The target is a CDC48 N-terminal subdomain-containing protein from the archaeon Thermofilum, and the sequence used here may represent just one domain of it.

Target sequence: MAMQRKERRLRLRWREEVPAGKAFMHPDTMNELSISSDIEVVIAGKKKLYFTAMPNESVPRGEVWCNTDELKSNGVADNSIATIRAKRVE

Its site combines exposed charges with a patch of aromatic and other nonpolar side chains. The binder is an antibody Fv.

Starting design: VH: EVQLVESGGGLVQPGGSLRLSCAASGFTFREHVTHWVRQAPGKGLEWVASIVAFLNLYYYADSVKGRFTISADTSKNTAYLQMNSLRAEDTAVYYCARRESGPSPGRRLDYWGQGTLVTVSS VL: DIQMTQSPSSLSASVGDRVTITCRASQSISNRVAWYQQKPGKAPKLLIYSASNLQSGVPSRFSGSRSGTDFTLTISSLQPEDFATYYCQQANKRSGSKLTFGQGTKVEIK

Predicted starting complex, target first:
Amino acid sequence: MAMQRKERRLRLRWREEVPAGKAFMHPDTMNELSISSDIEVVIAGKKKLYFTAMPNESVPRGEVWCNTDELKSNGVADNSIATIRAKRVE
Amino acid sequence: EVQLVESGGGLVQPGGSLRLSCAASGFTFREHVTHWVRQAPGKGLEWVASIVAFLNLYYYADSVKGRFTISADTSKNTAYLQMNSLRAEDTAVYYCARRESGPSPGRRLDYWGQGTLVTVSS
Amino acid sequence: DIQMTQSPSSLSASVGDRVTITCRASQSISNRVAWYQQKPGKAPKLLIYSASNLQSGVPSRFSGSRSGTDFTLTISSLQPEDFATYYCQQANKRSGSKLTFGQGTKVEIK
């Protein structure tokens, strides 16, 4: 079978209440992308960030909520579009 | 008008329990962070606990971990602080305070309640 | 945990004086500092956030500044209503919701 990961372009949001290292996502979005834990976040210009995904129904399906300071320190603006996929297990 | 009103304070013996309430009005409670901050008589401010109800995130000061539980009922716009195994050093006025929400709100407590007194004494 | 060391613990001043209060953070915390005023029997009132931003409704005689891990609250010309206790406060940037207060500075009439 193909080893390609399911992926989707989603909007990253600055949320100061989200702890560093975590990314909150809607549970349905996580299921559709086969995400159970860690995610890879790919931003234009090939920057890759890694988070532990946390399911929460309060997060809009089109969004991923991350810590404001963590995204800012990586040069990622609020409402940035990124490709979201499960992190490869090695 | 933004308001926060604490209640549930009183006199309790060491080892006892109390539940404090923080009733909120004039804003969308579940979209904000609620903090409990206490002040012992003649002393400074000490952060106690925080809740981000809509994300199920809970934070505690080391001095209260394992004894206090913060919770919320968003349908009633109310936060709670369950205080168990109370000690004399827990004697204080307990304030609830709101942190402004948003992507870059700054880390500030812009609205505070009036406080409720908890006295832990035999 | 990040500690905030506030100094002085008290000071005496006259109306019209320039008053300076300092907080030092035990680690780098960027500009994540707020300042509060508290009068006896009242809840604290926010004065300054993000180290230097004046909260709406606060008189312009209040200002804040940062130099590295040192944060300063200044009252340029003390007024009778400014005799109070002042606190600095930081927020932990990794957790987003953990807070620490300085021990306070009581400003008394001379």

Numbering runs sequentially along each chain rather than by an antibody scheme. Binder residues are labelled VH or VL, and unlabelled residues belong to the target. Every structure and every effect on binding is a computational judgement, not a measurement.

The site spans strand residues R13 to R15, F24, W65 and N67, loop residues including E16 to P19, N56 and S58, and helical residues T68, D69 and K72. In the starting CDR-H2, VH V52 rests on E17, VH F54 on E17 and W65, VH L55 on F24 and W65, and VH L57 on P19 and F24. In CDR-H3, VH P103 meets W14 and T68. VL R32 pairs with D69, while the backbones of VL K93 and VL R94 hydrogen-bond to N67 and A20 respectively. Each step mutates the template, the best design so far, and is judged against it.

## Step 1: VH V52K, VH L57H and VL K93R

Binding after VH V52K, VH L57H and VL K93R is predicted to be far weaker. The variant cannot be placed reliably on the target, so its contacts are unknown. Two nonpolar CDR-H2 side chains become charged or polar, which may spoil the fit against E17, P19 and F24, but no single mutation can be blamed.

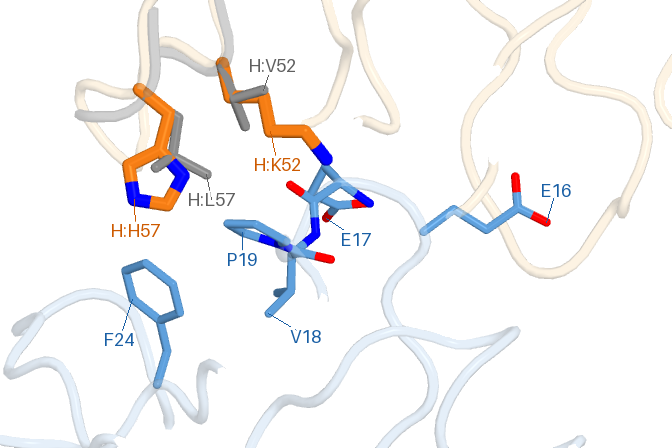
VH L57H and VH V52K overlaid on the template pose, with old side chains in gray, new ones in orange and target residues E16 to P19 and F24 in blue. Here and below, any dashes link polar atoms that lie close in one sampled model; the text goes by what most predictions agree on, which may be fewer bonds.

## Step 2: VH G102L, VH P103T and VL G96F

With VH G102L, VH P103T and VL G96F, modelled binding worsens greatly, and no dependable pose emerges. Both glycines lie at the edge of E16 in the template, and the proline rests on W14 while its backbone bonds to T68. Adding bulk at the glycines and removing the proline ring could each distort a loop, and their effects cannot be separated here.

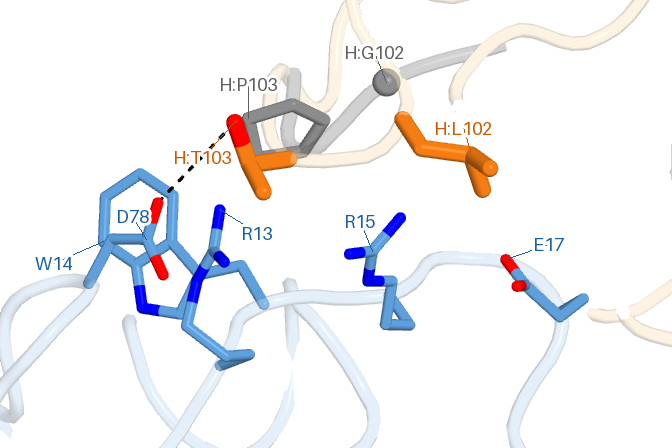
VH P103T and VH G102L beside target residues R13, W14, R15, E17 and D78.

## Step 3: VH S104E

Given VH S104E, the model expects improved binding. The serine only grazes E16, whereas the glutamate forms a salt bridge with K72. VH R107 also gains a hydrogen bond to the E16 backbone. The likely benefit is that a longer, acidic side chain reaches a positive charge that serine leaves unused. This variant becomes the template.

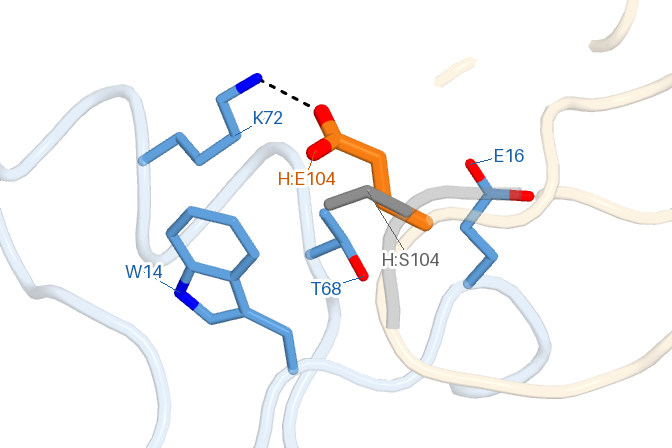
VH S104E with target residues W14, E16, T68 and K72.

## Step 4: VH F54Y

Where VH F54Y is made, predicted affinity is roughly preserved. The ring still lies against E17 and W65, and the new hydroxyl bonds to E17. In CDR-H3, however, VH S101 and VH G102 lose contacts with E17, and VH R107 loses its bond to E16. Gain and losses may cancel, and the template is unchanged.

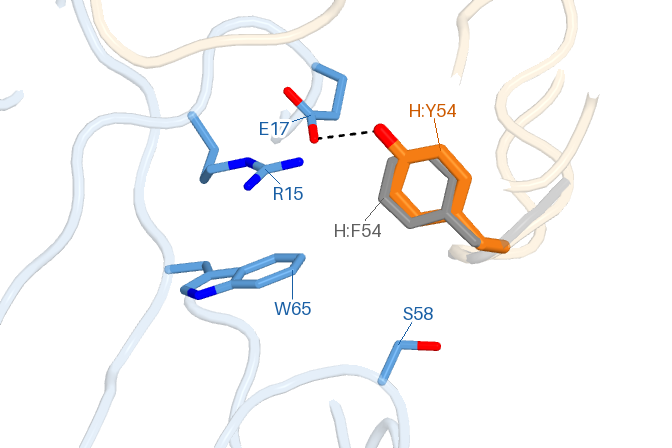
VH F54Y among target residues R15, E17, S58 and W65.

## Step 5: VH S101K

Introducing VH S101K brings a decline in computed binding. The serine hydrogen-bonds to R15 and sits against E17, while the lysine finds no lasting partner. VH F54 picks up a contact with R15, but the VH G102 backbone bonds to E16 and E17 disappear, as does the bridge from VH E104 to K72. A long, positive side chain next to R15 probably displaces the loop. The serine stays.

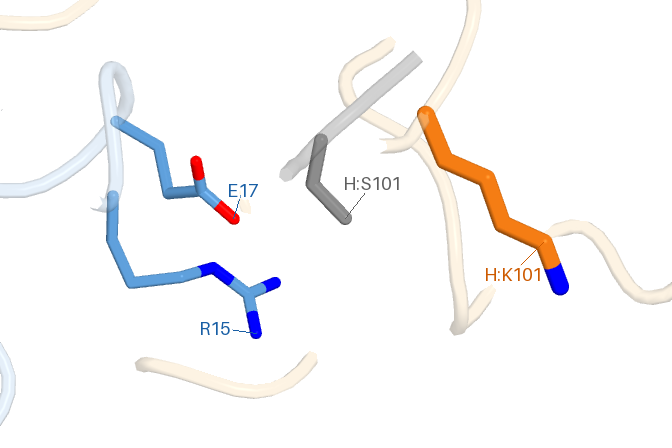
VH S101K beside target residues R15 and E17.

## Step 6: VH L55Y

Binding after VH L55Y is predicted to be much weaker. Leucine nestles against F24 and W65, and the tyrosine variant has no trustworthy pose. An aromatic patch might seem to invite another ring, but tyrosine is longer, more rigid and polar at its tip, and it plausibly fails to fit. The template keeps leucine.

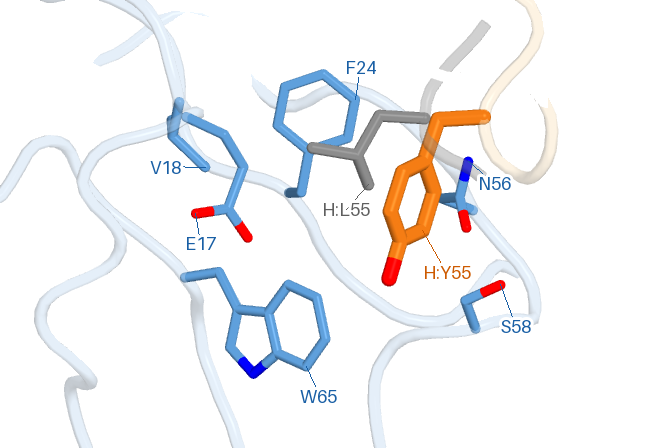
VH L55Y overlaid on the template pose, near target residues F24, N56, S58 and W65.

## Step 7: VH G102W

With VH G102W, modelled binding worsens sharply. Glycine bonds through its backbone to E16 and E17. Tryptophan instead lies against R13 and R15 and bonds to the W14 backbone, and new contacts link VH F54 to R15 and VL R94 to E70. Meanwhile VH S101 loses its packing on E17, and VH P103 leaves W14 and T68. The new contacts apparently cannot replace a closely seated CDR-H3, and the mutation is dropped.

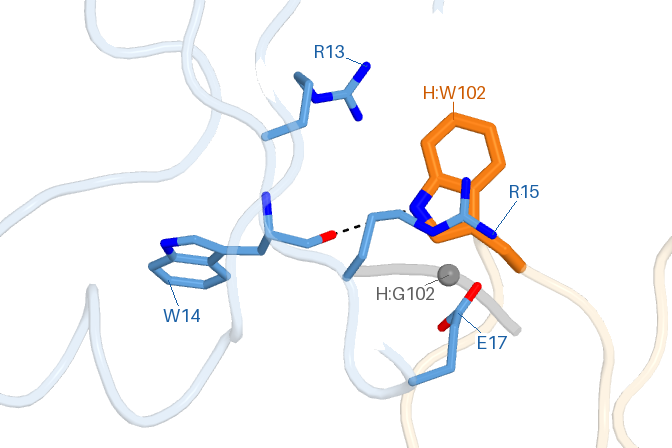
VH G102W with target residues R13, W14, R15 and E17.

## Step 8: VH S101N, VH E104Y and VL R94F

Given VH S101N, VH E104Y and VL R94F, the model expects greatly diminished binding and offers no reliable complex. Tyrosine cannot supply the salt bridge to K72, asparagine adds bulk beside R15 and E17, and phenylalanine replaces an arginine that contacts A20. Any of these could contribute, and none is carried forward.

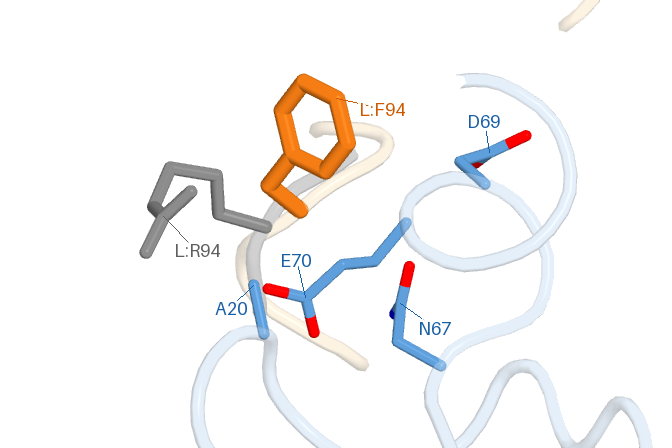
VL R94F near target residues A20, N67, D69 and E70.

## Step 9: VH F54Y, VL R32K and VL R94E

Where VH F54Y, VL R32K and VL R94E are made together, predicted affinity climbs. The tyrosine adds a hydrogen bond to E17 and a backbone bond to S58. VL R32 bridges to E16 and D69 but sits close to the like charge of K72, whereas lysine keeps only the D69 bridge. VL E94 gives up the arginine's hold on A20 and gains no steady partner. VH R99 and VH R107 also lose interactions with E16, and VL K93 loses its bond to N67.

With these losses, the contacts do not readily explain the gain. Less repulsion from K72 is one possibility, though this step does not isolate it. All three mutations enter the template.

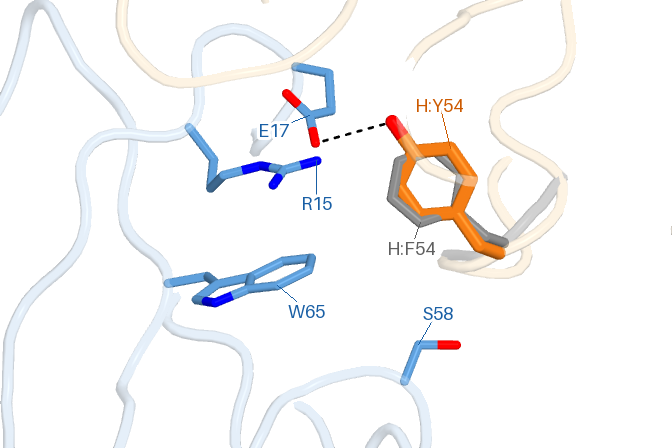
VH F54Y beside target residues R15, E17, S58 and W65.

## Step 10: VH R99Y

Introducing VH R99Y produces a steep decline in computed binding, with no credible pose. The arginine only skims E16 and E17 in this template, so direct contacts do not account for so large an effect. Its charge may complement that acidic pair from a distance, or it may support the shape of CDR-H3. The arginine is retained.

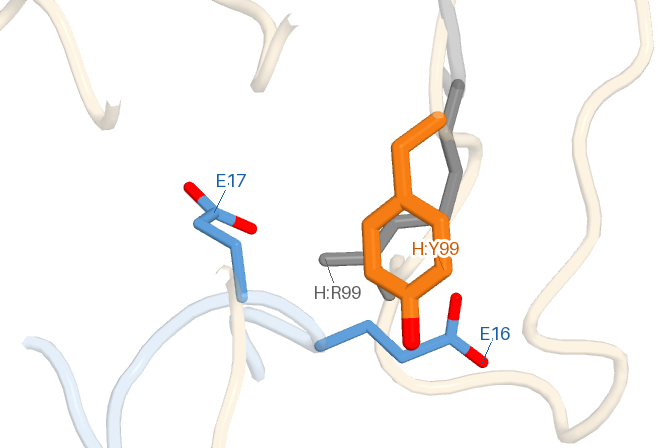
VH R99Y overlaid on the template pose, next to target residues E16 and E17.

## Step 11: VH Y54F

Binding after the reversion VH Y54F is predicted to be about the same. The hydrogen bonds to E17 and S58 go, while ring packing on E17 and W65 and the backbone bond to N56 remain. The hydroxyl thus seems dispensable, which points to one or both VL mutations as the source of the gain in step 9. The template keeps tyrosine.

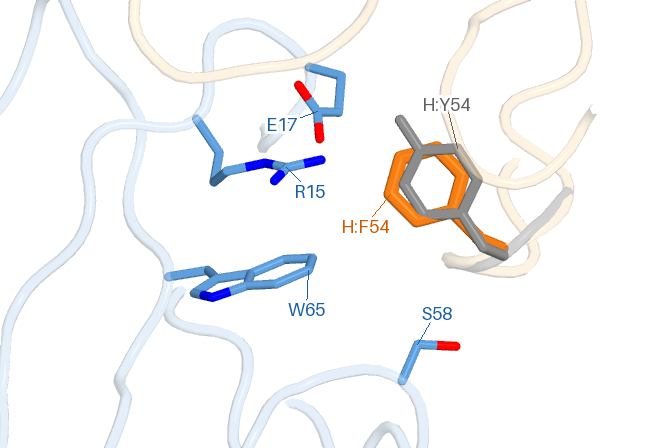
VH Y54F among target residues R15, E17, S58 and W65.

## Step 12: VH G106A

With VH G106A, modelled binding worsens. The glycine backbone bonds to E16, and alanine makes no persistent contact. Its neighbours rearrange: VH Y54 bonds to R15 in place of VH S101, VH E104 meets W14, and VH R107 pairs with E16. Even a methyl group may disfavor the backbone shape that this loop needs, and the glycine remains.

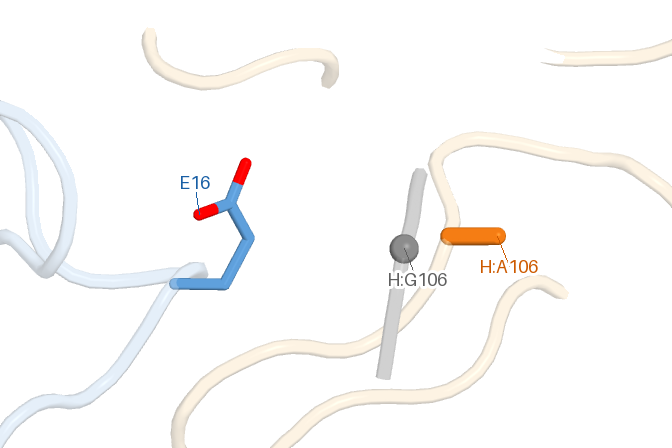
VH G106A beside target residue E16.

## Step 13: VL S95L

Given VL S95L, the model expects diminished binding. The serine lies at the fringe of E16 to P19 and N67, and leucine establishes no stable contact there. No distinct bond is lost, so the cause is unclear, though a larger nonpolar group may suit this partly polar edge poorly. The template is unchanged.

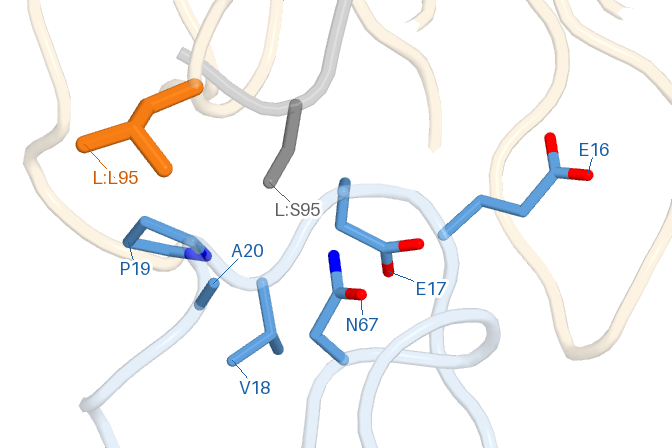
VL S95L near target residues E16 to A20 and N67.

## Step 14: VH S101A

Where VH S101A is made, predicted affinity rises. Alanine keeps the packing against E17 and gives up the hydrogen bond to R15, so the contacts alone do not explain the benefit. Together with the lysine result, this suggests that small size matters more here than polarity. The serine hydroxyl may cost more to strip of water than its bond repays. Alanine joins the template.

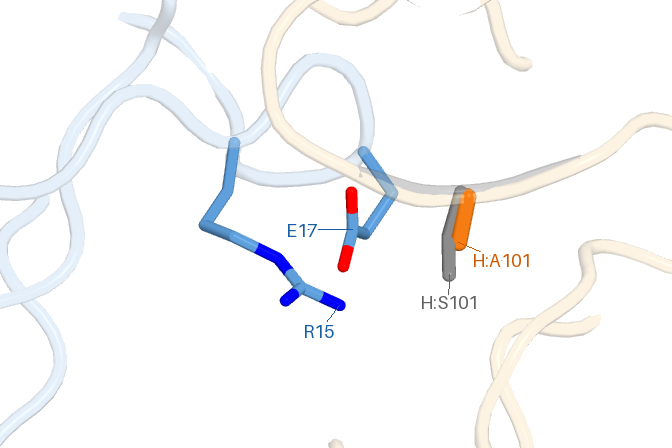
VH S101A with target residues R15 and E17.

## Step 15: VH L55R

Introducing VH L55R leads to a large decline in computed binding, and the variant cannot be positioned with confidence. Arginine can stack on aromatic rings, yet like tyrosine it fails to replace leucine against F24 and W65. Both results suggest a need for a compact, nonpolar side chain. Leucine stays.

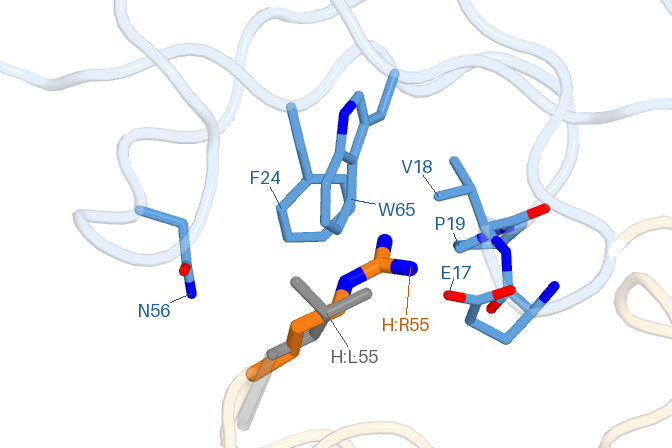
VH L55R overlaid on the template pose, near target residues P19, F24, N56 and W65.

## The resulting design

The best design is that of step 14, which is predicted to bind far better than the start and has a confidently modelled interface. It carries VH F54Y, VH S101A, VH S104E, VL R32K and VL R94E.

Final design: VH: EVQLVESGGGLVQPGGSLRLSCAASGFTFREHVTHWVRQAPGKGLEWVASIVAYLNLYYYADSVKGRFTISADTSKNTAYLQMNSLRAEDTAVYYCARREAGPEPGRRLDYWGQGTLVTVSS VL: DIQMTQSPSSLSASVGDRVTITCRASQSISNKVAWYQQKPGKAPKLLIYSASNLQSGVPSRFSGSRSGTDFTLTISSLQPEDFATYYCQQANKESGSKLTFGQGTKVEIK

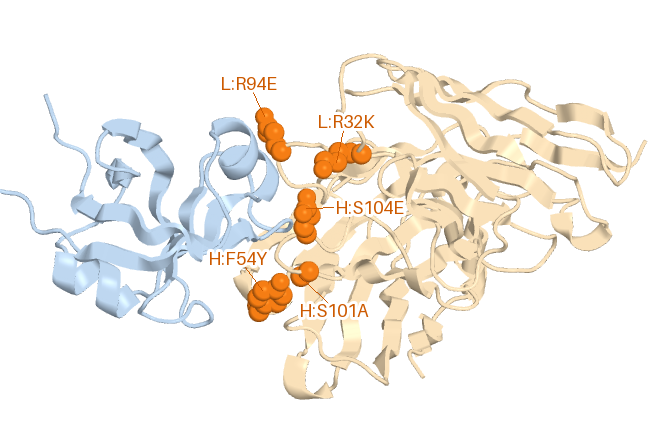
The final complex, with the target in pale blue, the binder in pale orange and the side chains that differ from the start as orange spheres.

## What the target wants

The predictions favor a largely nonpolar CDR-H2 over P19, F24 and W65. Leucine is preferred to tyrosine or arginine at VH 55, while phenylalanine and tyrosine serve about equally at VH 54. VH V52 and VH L57 are best kept, although they are only tested within a combination.

Along E16 and E17, the predictions favor a CDR-H3 that approaches closely with its backbone, using alanine at VH 101 and glycine at VH 102 and VH 106, with VH P103 bonding to T68. Around this core, the favored design matches charges: VH E104 faces K72, VL K32 and VH R107 pair with D69, and VH R99 stays near E16 and E17.

The changes to avoid, by these predictions, are added bulk at the small CDR-H3 positions or at VL 95, large or charged groups at VH 55, and the exchange of VH R99 for tyrosine. An extra side-chain hydrogen bond appears to be worth less on this surface than a snug loop and a well-placed charge.